The surface that the binder covers on its target, the transcription factor DksA from Myxococcia, is mostly helical: oily side chains run along it, with charged ones interspersed. The binder is a minibinder of 78 residues.

Target sequence: MNVRETERFRRILAAQLETLVGQGERAVHEMADAEGGGEVAIPDPNDRATAEERRNWALRLRDRDRRLLGKVQAALARLDAGTFGTCTSCGAPISAARLRARPVTDLCIACKTEAERVERPR

Starting design: PSEPRVSREEVRALLEVVEEGIERLVKRGNATLKKIVKRMFGVIKKIADPANDSPDELFVIYYLLQYLLDIIEVVASQ

A model of the two together, with the target as the first chain:
């Protein structure tokens, strides 16, 4: 992979990171609006159910975006290390088409297929 | 069981960790991401105000701070 391609993918991954962080900001604002929006004068069962929904939502936000953030960070680290575009399982080149479709991919098609076969046995 | 419970002290400790992380970002890094992180922290600090010191709110605040800390670590690694 040449220097210009590497820099292009760095820009793409940086933009993905900005998108993820921006989505996180919107989620935090939505959560804050639900918490501080109204007067809580009278407790009722719906108020507890709403609090449980907020807690579950916060946990799902953290868990989902933690995985997505981790993939972007790892791809950026591979760019810095000069190993971007190399399969982390077998060391073979990852096709340009796969990298264009999903810049965070770290497996070639063969290793990806094998990993999915093991993960989802029929 | 309705665990875990989060104490006010745990939230305060995590707020300090996050604030230190943000201070490190001010020195370097992506300006757009730093602005977003600072806005998120400001919002979280507002809902952490003592006026709403309930266990459910402390739980949500704590997990949002952990989420923000994860973001800070990614941004700092650039």
């Amino acid at each position: 992979m040449n220097v210009r391609e590497t820099e292009r993918f760095r820009r793409i991954l940086a933009a993905q990171l900005e998108t993820l962080v921006g989505q996180g900001e919107r989620a935090v604002h939505e959560m804050a609006d639900a918490e501080g929006g109204g007067e809580v004068a009278i407790p009722d069962p719906n108020d507890r159910a709403t609090a449980e929904e907020r807690r579950n939502w916060a946990l799902r936000l953290r868990d989902r975006d933690r995985r997505l953030l981790g993939k972007v960070q790892a791809a950026l680290a591979r760019l810095d290390a000069g190993t971007f575009g190399t399969c982390t399982s077998c060391g073979a080149p990852i096709s340009a088409a796969r990298l264009r479709a999903r810049p965070v991919t770290d497996l070639c098609i063969a290793c990806k297929t094998e990993a999915e076969r093991v993960e989802r046995p029929r | 069981p309705s665990e875990p419970r989060v104490s006010r002290e745990e939230v305060r400790a995590l707020l300090e960790v996050v604030e230190e992380g943000i201070e490190r970002l001010v020195k370097r890094g992506n300006a757009t991401l730093k602005k977003i992180v600072k806005r998120m922290f400001g919002v979280i600090k507002k809902i952490a105000d003592p006026a709403n010191d309930s266990p459910d709110e402390l739980f949500v605040i704590y997990y949002l701070l952990q989420y923000l800390l994860d973001i800070i670590e990614v941004v700092a690694s650039q």

On the target, the covered surface spans two helical stretches, Arg10 to Glu35 and Arg48 to Leu76, plus Asn46 in a loop. Leucines, valines and alanines offer greasy contact; glutamates, aspartates and arginines offer charge. The binder meets this surface mainly with its helix 2 (including Leu33, Ile36 and Arg39) and its helix 3 (including Tyr63, Tyr67 and Ile71).

The structures are computed, and so is every effect on binding, read from how a structure prediction model scores the interface; nothing is measured. Whether any of these designs really binds is unknown. Each variant below is made on the best design so far and compared with it, and a swap is carried forward only if it is predicted to stabilize the complex.

Problem: Tyr63 sits in helix 3 of the binder. What does the swap Y63F, which removes only a hydroxyl, do?

Solution: The variant is predicted to leave stability about unchanged, so the starting design stays the best. Tyr63 lies against the target's Leu59 and Arg62, and Phe63 does the same. The aromatic ring probably supplies most of what matters here.

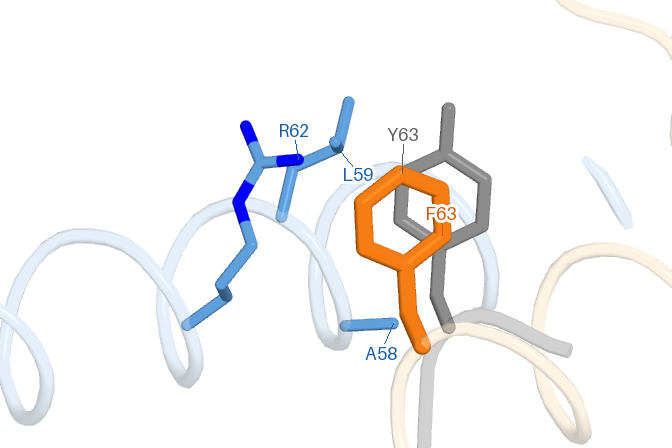
Y63F, old side chain in gray and new one in orange, with target residues Ala58, Leu59 and Arg62 in blue. Dashes in these pictures mark polar contacts in a single prediction; the text counts only contacts that most of the models share.

Problem: Asp56, also in helix 3, carries a negative charge. What follows from D56A?

Solution: Predicted stability hardly moves, and the swap is not kept. Asp56 touches the target's Ala51; Ala56 only grazes Arg55. Elsewhere, binder Tyr63 gains a hydrogen bond to the backbone of target Asp63, while Phe59 loses Arg55. These small gains and losses may cancel out.

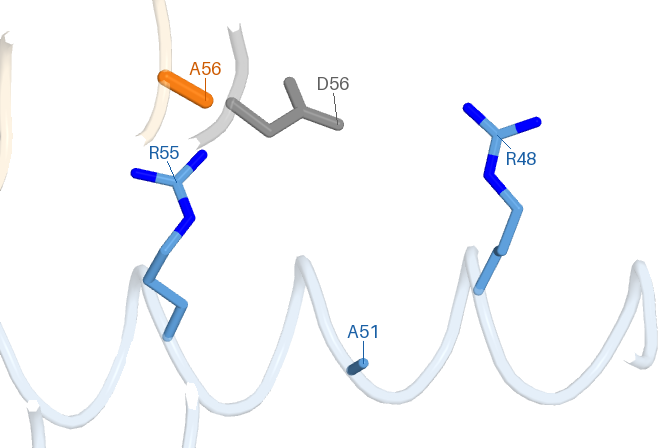
D56A beside target residues Arg48, Ala51 and Arg55.

Problem: Val60 is a small, oily residue in helix 3. What does the longer side chain of V60L bring?

Solution: This variant is predicted to stabilize the complex and becomes the best design so far. Val60 touches the target's Met31, Arg54 and Arg55; Leu60 keeps Met31 and reaches Glu35. Binder Gln66 and Asp70 also gain contacts with Arg62. A likely reason is that the larger oily side chain fills more space beside Met31.

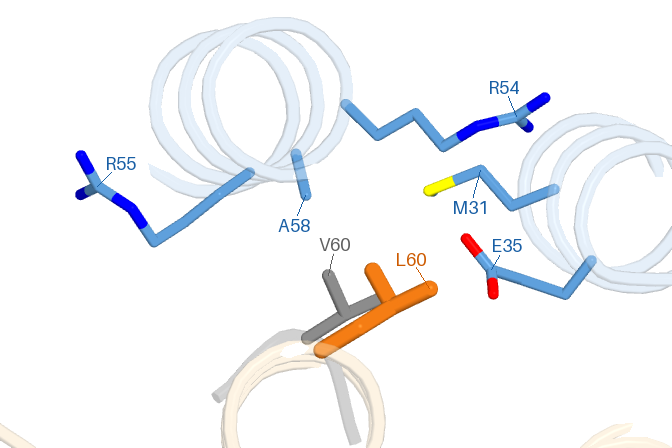
V60L with target residues Met31, Glu35, Arg54, Arg55 and Ala58.

Problem: Gln78 is the binder's last residue, in a loop. With V60L in place, what happens when Q78L turns it from polar to oily?

Solution: The complex is predicted to be stabilized again, and Q78L is carried forward alongside V60L. Gln78 rests on the target's Leu17, whereas Leu78 meets Ala14 and Leu76. An oily side chain probably suits these nonpolar neighbors better than a polar one.

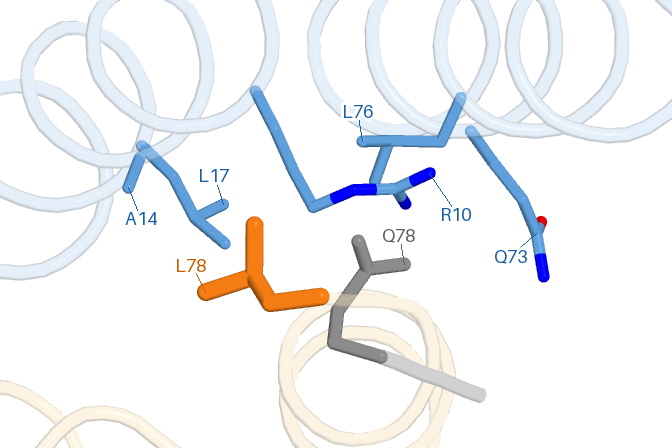
Q78L near target residues Arg10, Ala14, Leu17, Gln73 and Leu76.

Problem: Phe59 lies in helix 3. How does the complex respond to F59I, which trades an aromatic ring for a smaller, branched side chain?

Solution: It responds well: the swap is predicted to stabilize the complex, and it joins the best design so far. Both Phe59 and Ile59 touch the target's Arg55. Around them, binder Tyr63 gains Arg55 and Ala58, and Asp56 moves away from the like-charged Glu52, though Asp70 loses a salt bridge with Arg62. Perhaps the smaller side chain leaves room for Tyr63 to settle closer.

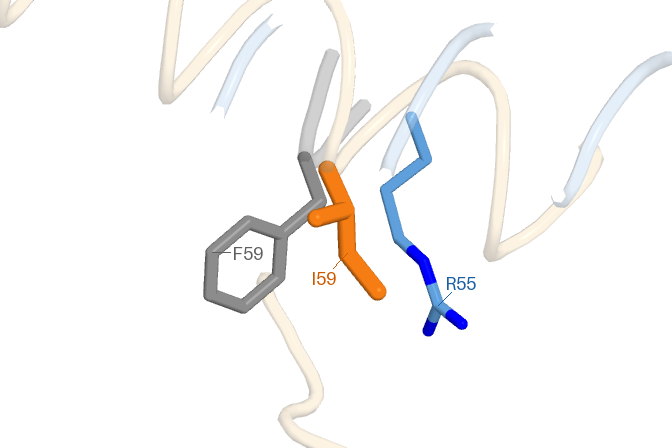
F59I and the target residue Arg55.

Problem: Ser77 is near the end of helix 3, next to the new Leu78. What does S77I do with its extra oily bulk?

Solution: Almost nothing, by prediction, and the best design so far stands. Ser77 only skims the target's Arg10, Gln73 and Leu76, while Ile77 sits firmly against Gln73 and Leu76. Meanwhile, Leu78 loses Leu17, so the new contact may simply be paid for next door.

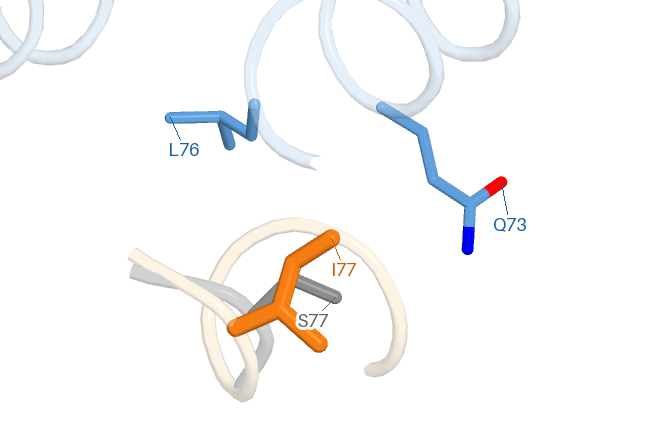
S77I against target residues Gln73 and Leu76.

Problem: E73R reverses the charge at another helix 3 position. Does the complex notice?

Solution: Hardly: predicted stability stays about level, and Glu73 remains. Before and after, residue 73 makes only slight contact with the target's Gln73. That neighbor is uncharged, which may be why the sign of the charge matters little. A hydrogen bond between binder Asn30 and target Glu18 disappears, without visible cost.

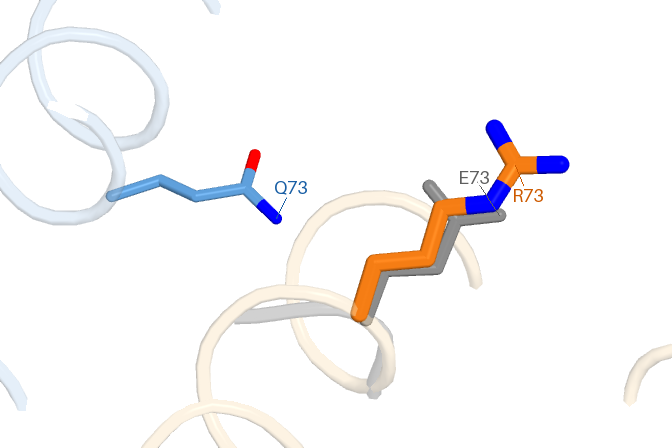
E73R at target residue Gln73.

Problem: Arg39 is a positively charged residue in helix 2. What if R39M replaces it with a long but uncharged side chain?

Solution: The variant is predicted to destabilize the complex strongly, and Arg39 stays. Arg39 forms a salt bridge with the target's Glu25; Met39 still touches Glu25 but cannot pair with its charge. That loss is the likeliest reason, although binder Asn30 and Thr32 also let go of Glu18 and Val43 loses His29.

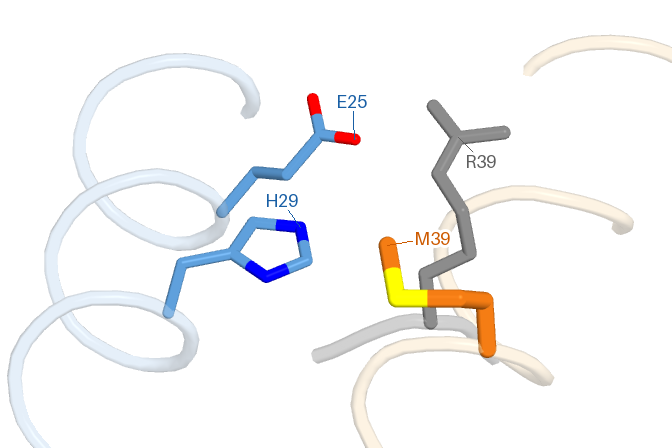
R39M with target residues Glu25 and His29.

Problem: Tyr63 now has different neighbors, since V60L, Q78L and F59I are in place. What does Y63F do in this setting?

Solution: Again, the predicted stability is about the same, and the tyrosine is retained. Tyr63 now touches the target's Arg55, Ala58, Leu59 and Arg62; Phe63 keeps all but Arg62. As in the starting design, the ring seems to do most of the work and the hydroxyl little.

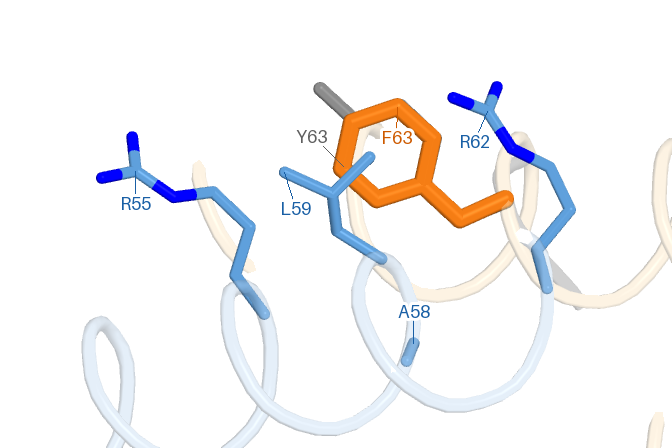
Y63F in the updated design, with target residues Arg55, Ala58, Leu59 and Arg62.

Problem: Glu57 in helix 3 has both a target glutamate and a target arginine nearby. What does the charge reversal E57R do?

Solution: It is predicted to destabilize the complex, so Glu57 remains. Glu57 pairs with the target's Arg54 but lies near the like-charged Glu35. Arg57 pairs with Glu35 instead, and the bond to Arg54 is gone. Binder Leu64 also loses Ala58. One salt bridge replaces another, so the contacts at this position do not fully explain the drop; losing the Arg54 pairing may contribute.

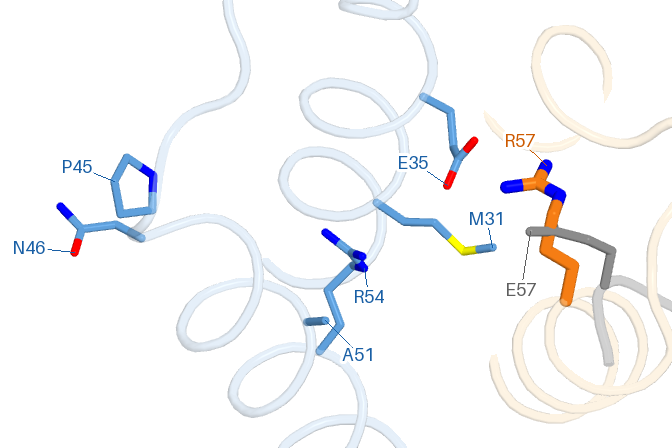
E57R among target residues Met31, Glu35, Pro45, Asn46, Ala51 and Arg54.

Problem: Asn52 is in a binder loop. What changes with N52H, a swap to a bulkier ring?

Solution: The prediction is about even, and the best design so far is unaltered. Asn52 makes only a fleeting contact with the target's Asn46, and His52 makes no lasting one. With so little at stake here, a neutral result is unsurprising.

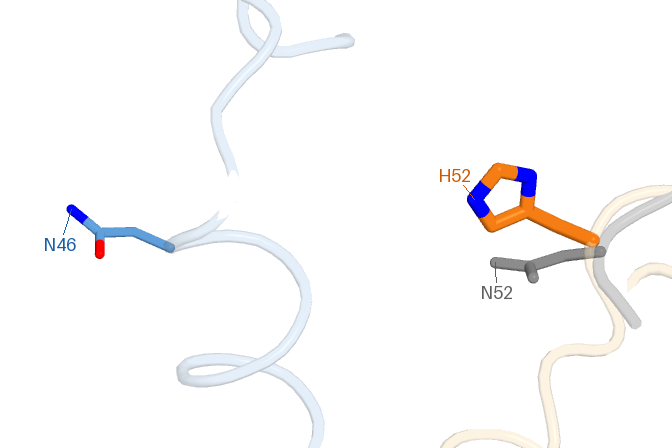
N52H near target residue Asn46.

Problem: Ile71 is an oily residue in helix 3. What does I71A, which cuts it down to a single methyl group, do?

Solution: The complex is predicted to be destabilized, and isoleucine is kept. Ile71 touches the target's Val21 and Leu69; Ala71 reaches only Leu69. The smaller side chain probably gives up useful oily contact. Binder Asp56 also loses its salt bridge with Arg55, so the local change may not be the whole story.

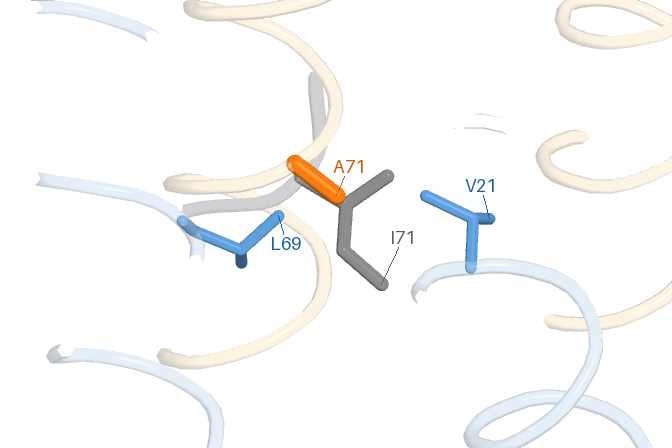
I71A with target residues Val21 and Leu69.

Problem: At the same position, I71L keeps the size and oiliness but moves the branch. Is that enough of a change to matter?

Solution: By prediction, very much so: the complex is strongly destabilized, and Ile71 stays. Yet Leu71 touches the same Val21 and Leu69 on the target, and the only contact lost is binder Val74 with Val72. The contacts do not explain so large a drop; the shape of the side chain may matter here.

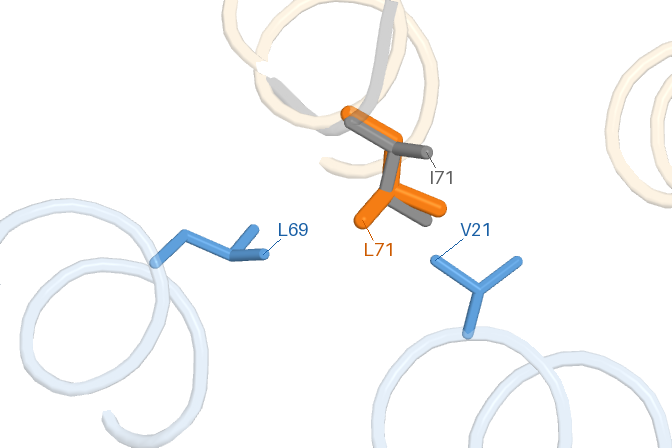
I71L with target residues Val21 and Leu69.

Problem: Val43 is in helix 2. What does V43L gain from a slightly larger oily side chain?

Solution: Nothing clear: predicted stability is about the same, and valine stays. Both side chains touch the target's Val28 and His29, and binder Leu64 picks up Trp57. The modest change in size seems to be accommodated without benefit.

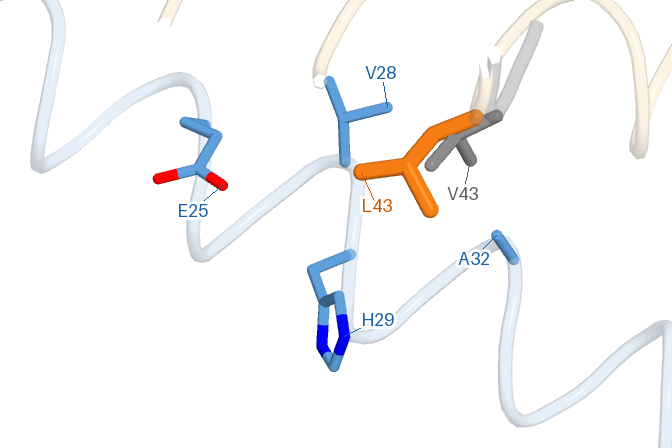
V43L facing target residues Glu25, Val28, His29 and Ala32.

Problem: V74T, in helix 3, swaps a methyl group for a hydroxyl at nearly constant size. How much does this polar touch matter?

Solution: Little, it seems, as the variant is predicted to be about as stable as the best design so far, which is kept. Val74 and Thr74 both touch the target's Leu17, Leu69, Val72 and Gln73. Similar size probably preserves the fit.

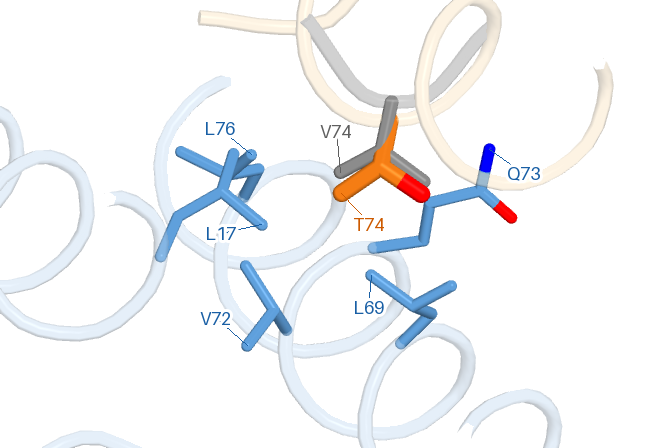
V74T with target residues Leu17, Leu69, Val72, Gln73 and Leu76.

Problem: Glu3 is in a loop near the start of the binder. What does E3D, which shortens the side chain but keeps its charge, do?

Solution: No real shift in stability is predicted, and Glu3 remains. Glu3 sits near the target's Glu52, a mildly unfavorable pairing of like charges; Asp3 instead brushes Arg55. Both contacts are probably too weak to weigh much.

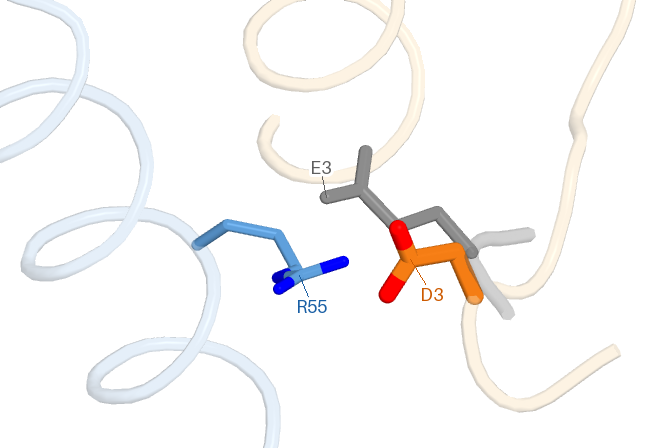
E3D near target residue Arg55.

Problem: Tyr67 is a second tyrosine in helix 3. Does Y67F, which removes its hydroxyl, behave like the same swap at position 63?

Solution: Not at all: this variant is predicted to destabilize the complex strongly, and Tyr67 is kept. Tyr67 hydrogen-bonds to the target's Asp65. Phe67 loses that bond and the contact with Arg62, although it gains Leu20, Arg66 and Leu69. The extra contacts evidently do not compensate, and the missing hydrogen bond is the likeliest reason. Binder Asn30 and Thr32 also lose Glu18.

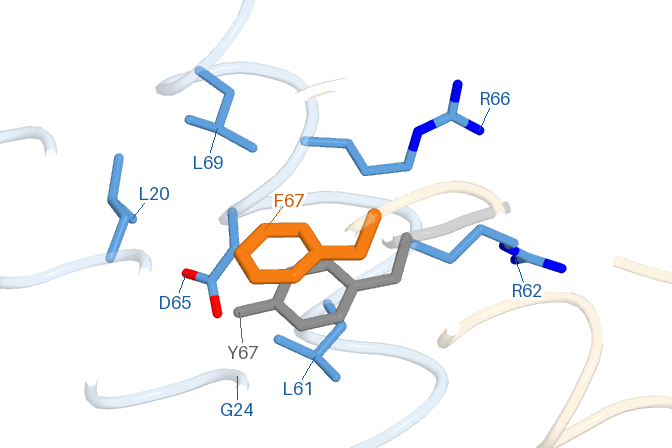
Y67F among target residues Leu20, Gly24, Leu61, Arg62, Asp65, Arg66 and Leu69.

Problem: Pro4 is in the same loop as Glu3. What does P4Y, a swap to a large aromatic, do there?

Solution: Predicted stability stays about level, and proline is retained. Pro4 barely meets the target's Arg55, and Tyr4 finds no lasting contact at all. Size alone seems to bring little where the chain does not already face the target closely.

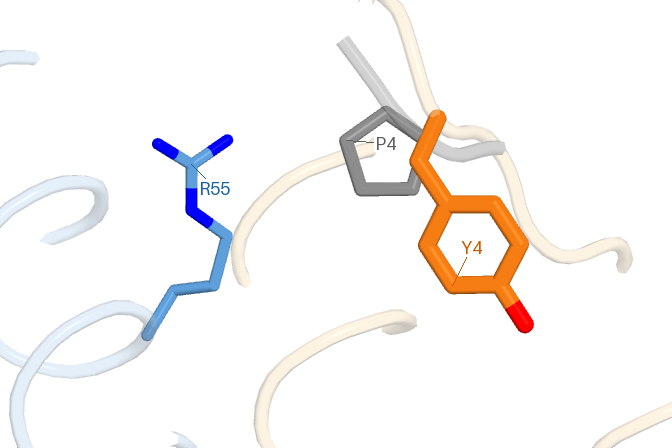
P4Y near target residue Arg55.

Problem: Thr32 is in helix 2. What happens when T32I makes it fully oily?

Solution: The result is another predicted tie, and threonine stays. Thr32 and Ile32 both lie against the target's Glu18. An oily side chain has no special partner in a charged glutamate, which may be why nothing is gained.

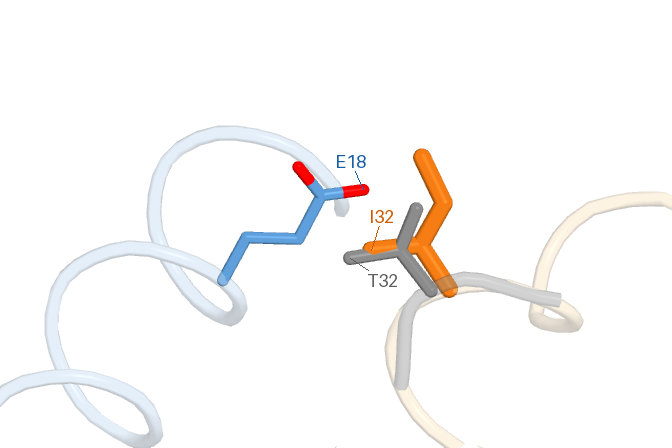
T32I beside target residue Glu18.

The overall best is therefore the design carrying V60L, Q78L and F59I, predicted to be far more stable in complex than the starting design.

Final design: PSEPRVSREEVRALLEVVEEGIERLVKRGNATLKKIVKRMFGVIKKIADPANDSPDELILIYYLLQYLLDIIEVVASL

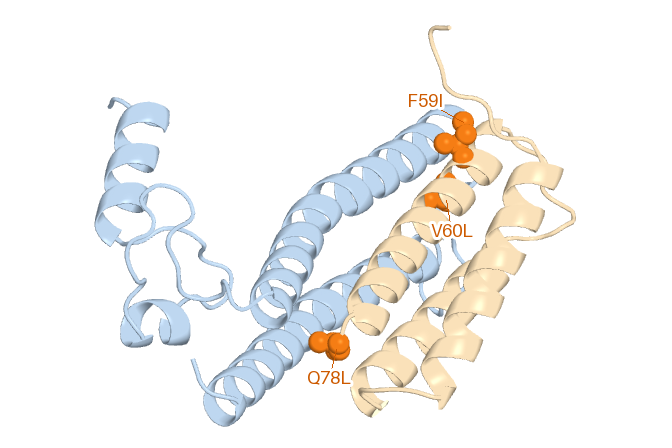
The whole final complex, target in pale blue and binder in pale orange, with the swapped side chains at positions 59, 60 and 78 as orange spheres.

What does this target want from a binder? The predictions favor oily side chains of the right shape where helix 3 and the end of the chain meet the target: leucine over valine at 60, near Met31; isoleucine over phenylalanine at 59, against Arg55; and leucine over glutamine at 78, near Ala14, Leu17 and Leu76. Position 71, facing Val21 and Leu69, is the most particular about shape: both alanine and leucine do worse than isoleucine there.

They also favor keeping specific polar partners. Position 39 wants a positive charge for Glu25, and position 67 wants a tyrosine, whose hydroxyl reaches Asp65. At 63 an aromatic ring is enough, as phenylalanine does about as well as tyrosine. Glutamate is preferred to arginine at 57, though the reason is less certain.

The things to avoid, then, are removing the charge at 39, the hydroxyl at 67 or the isoleucine at 71. Effort is probably better spent away from positions 3, 4, 52 and 73, where contact is slight and the swaps tried change little. Positions 32, 43, 56, 74 and 77 also tolerate the swaps tested. The broader lesson is that counting contacts is not enough: Phe67 gains several and is still predicted to do far worse, because what a contact is made of matters too.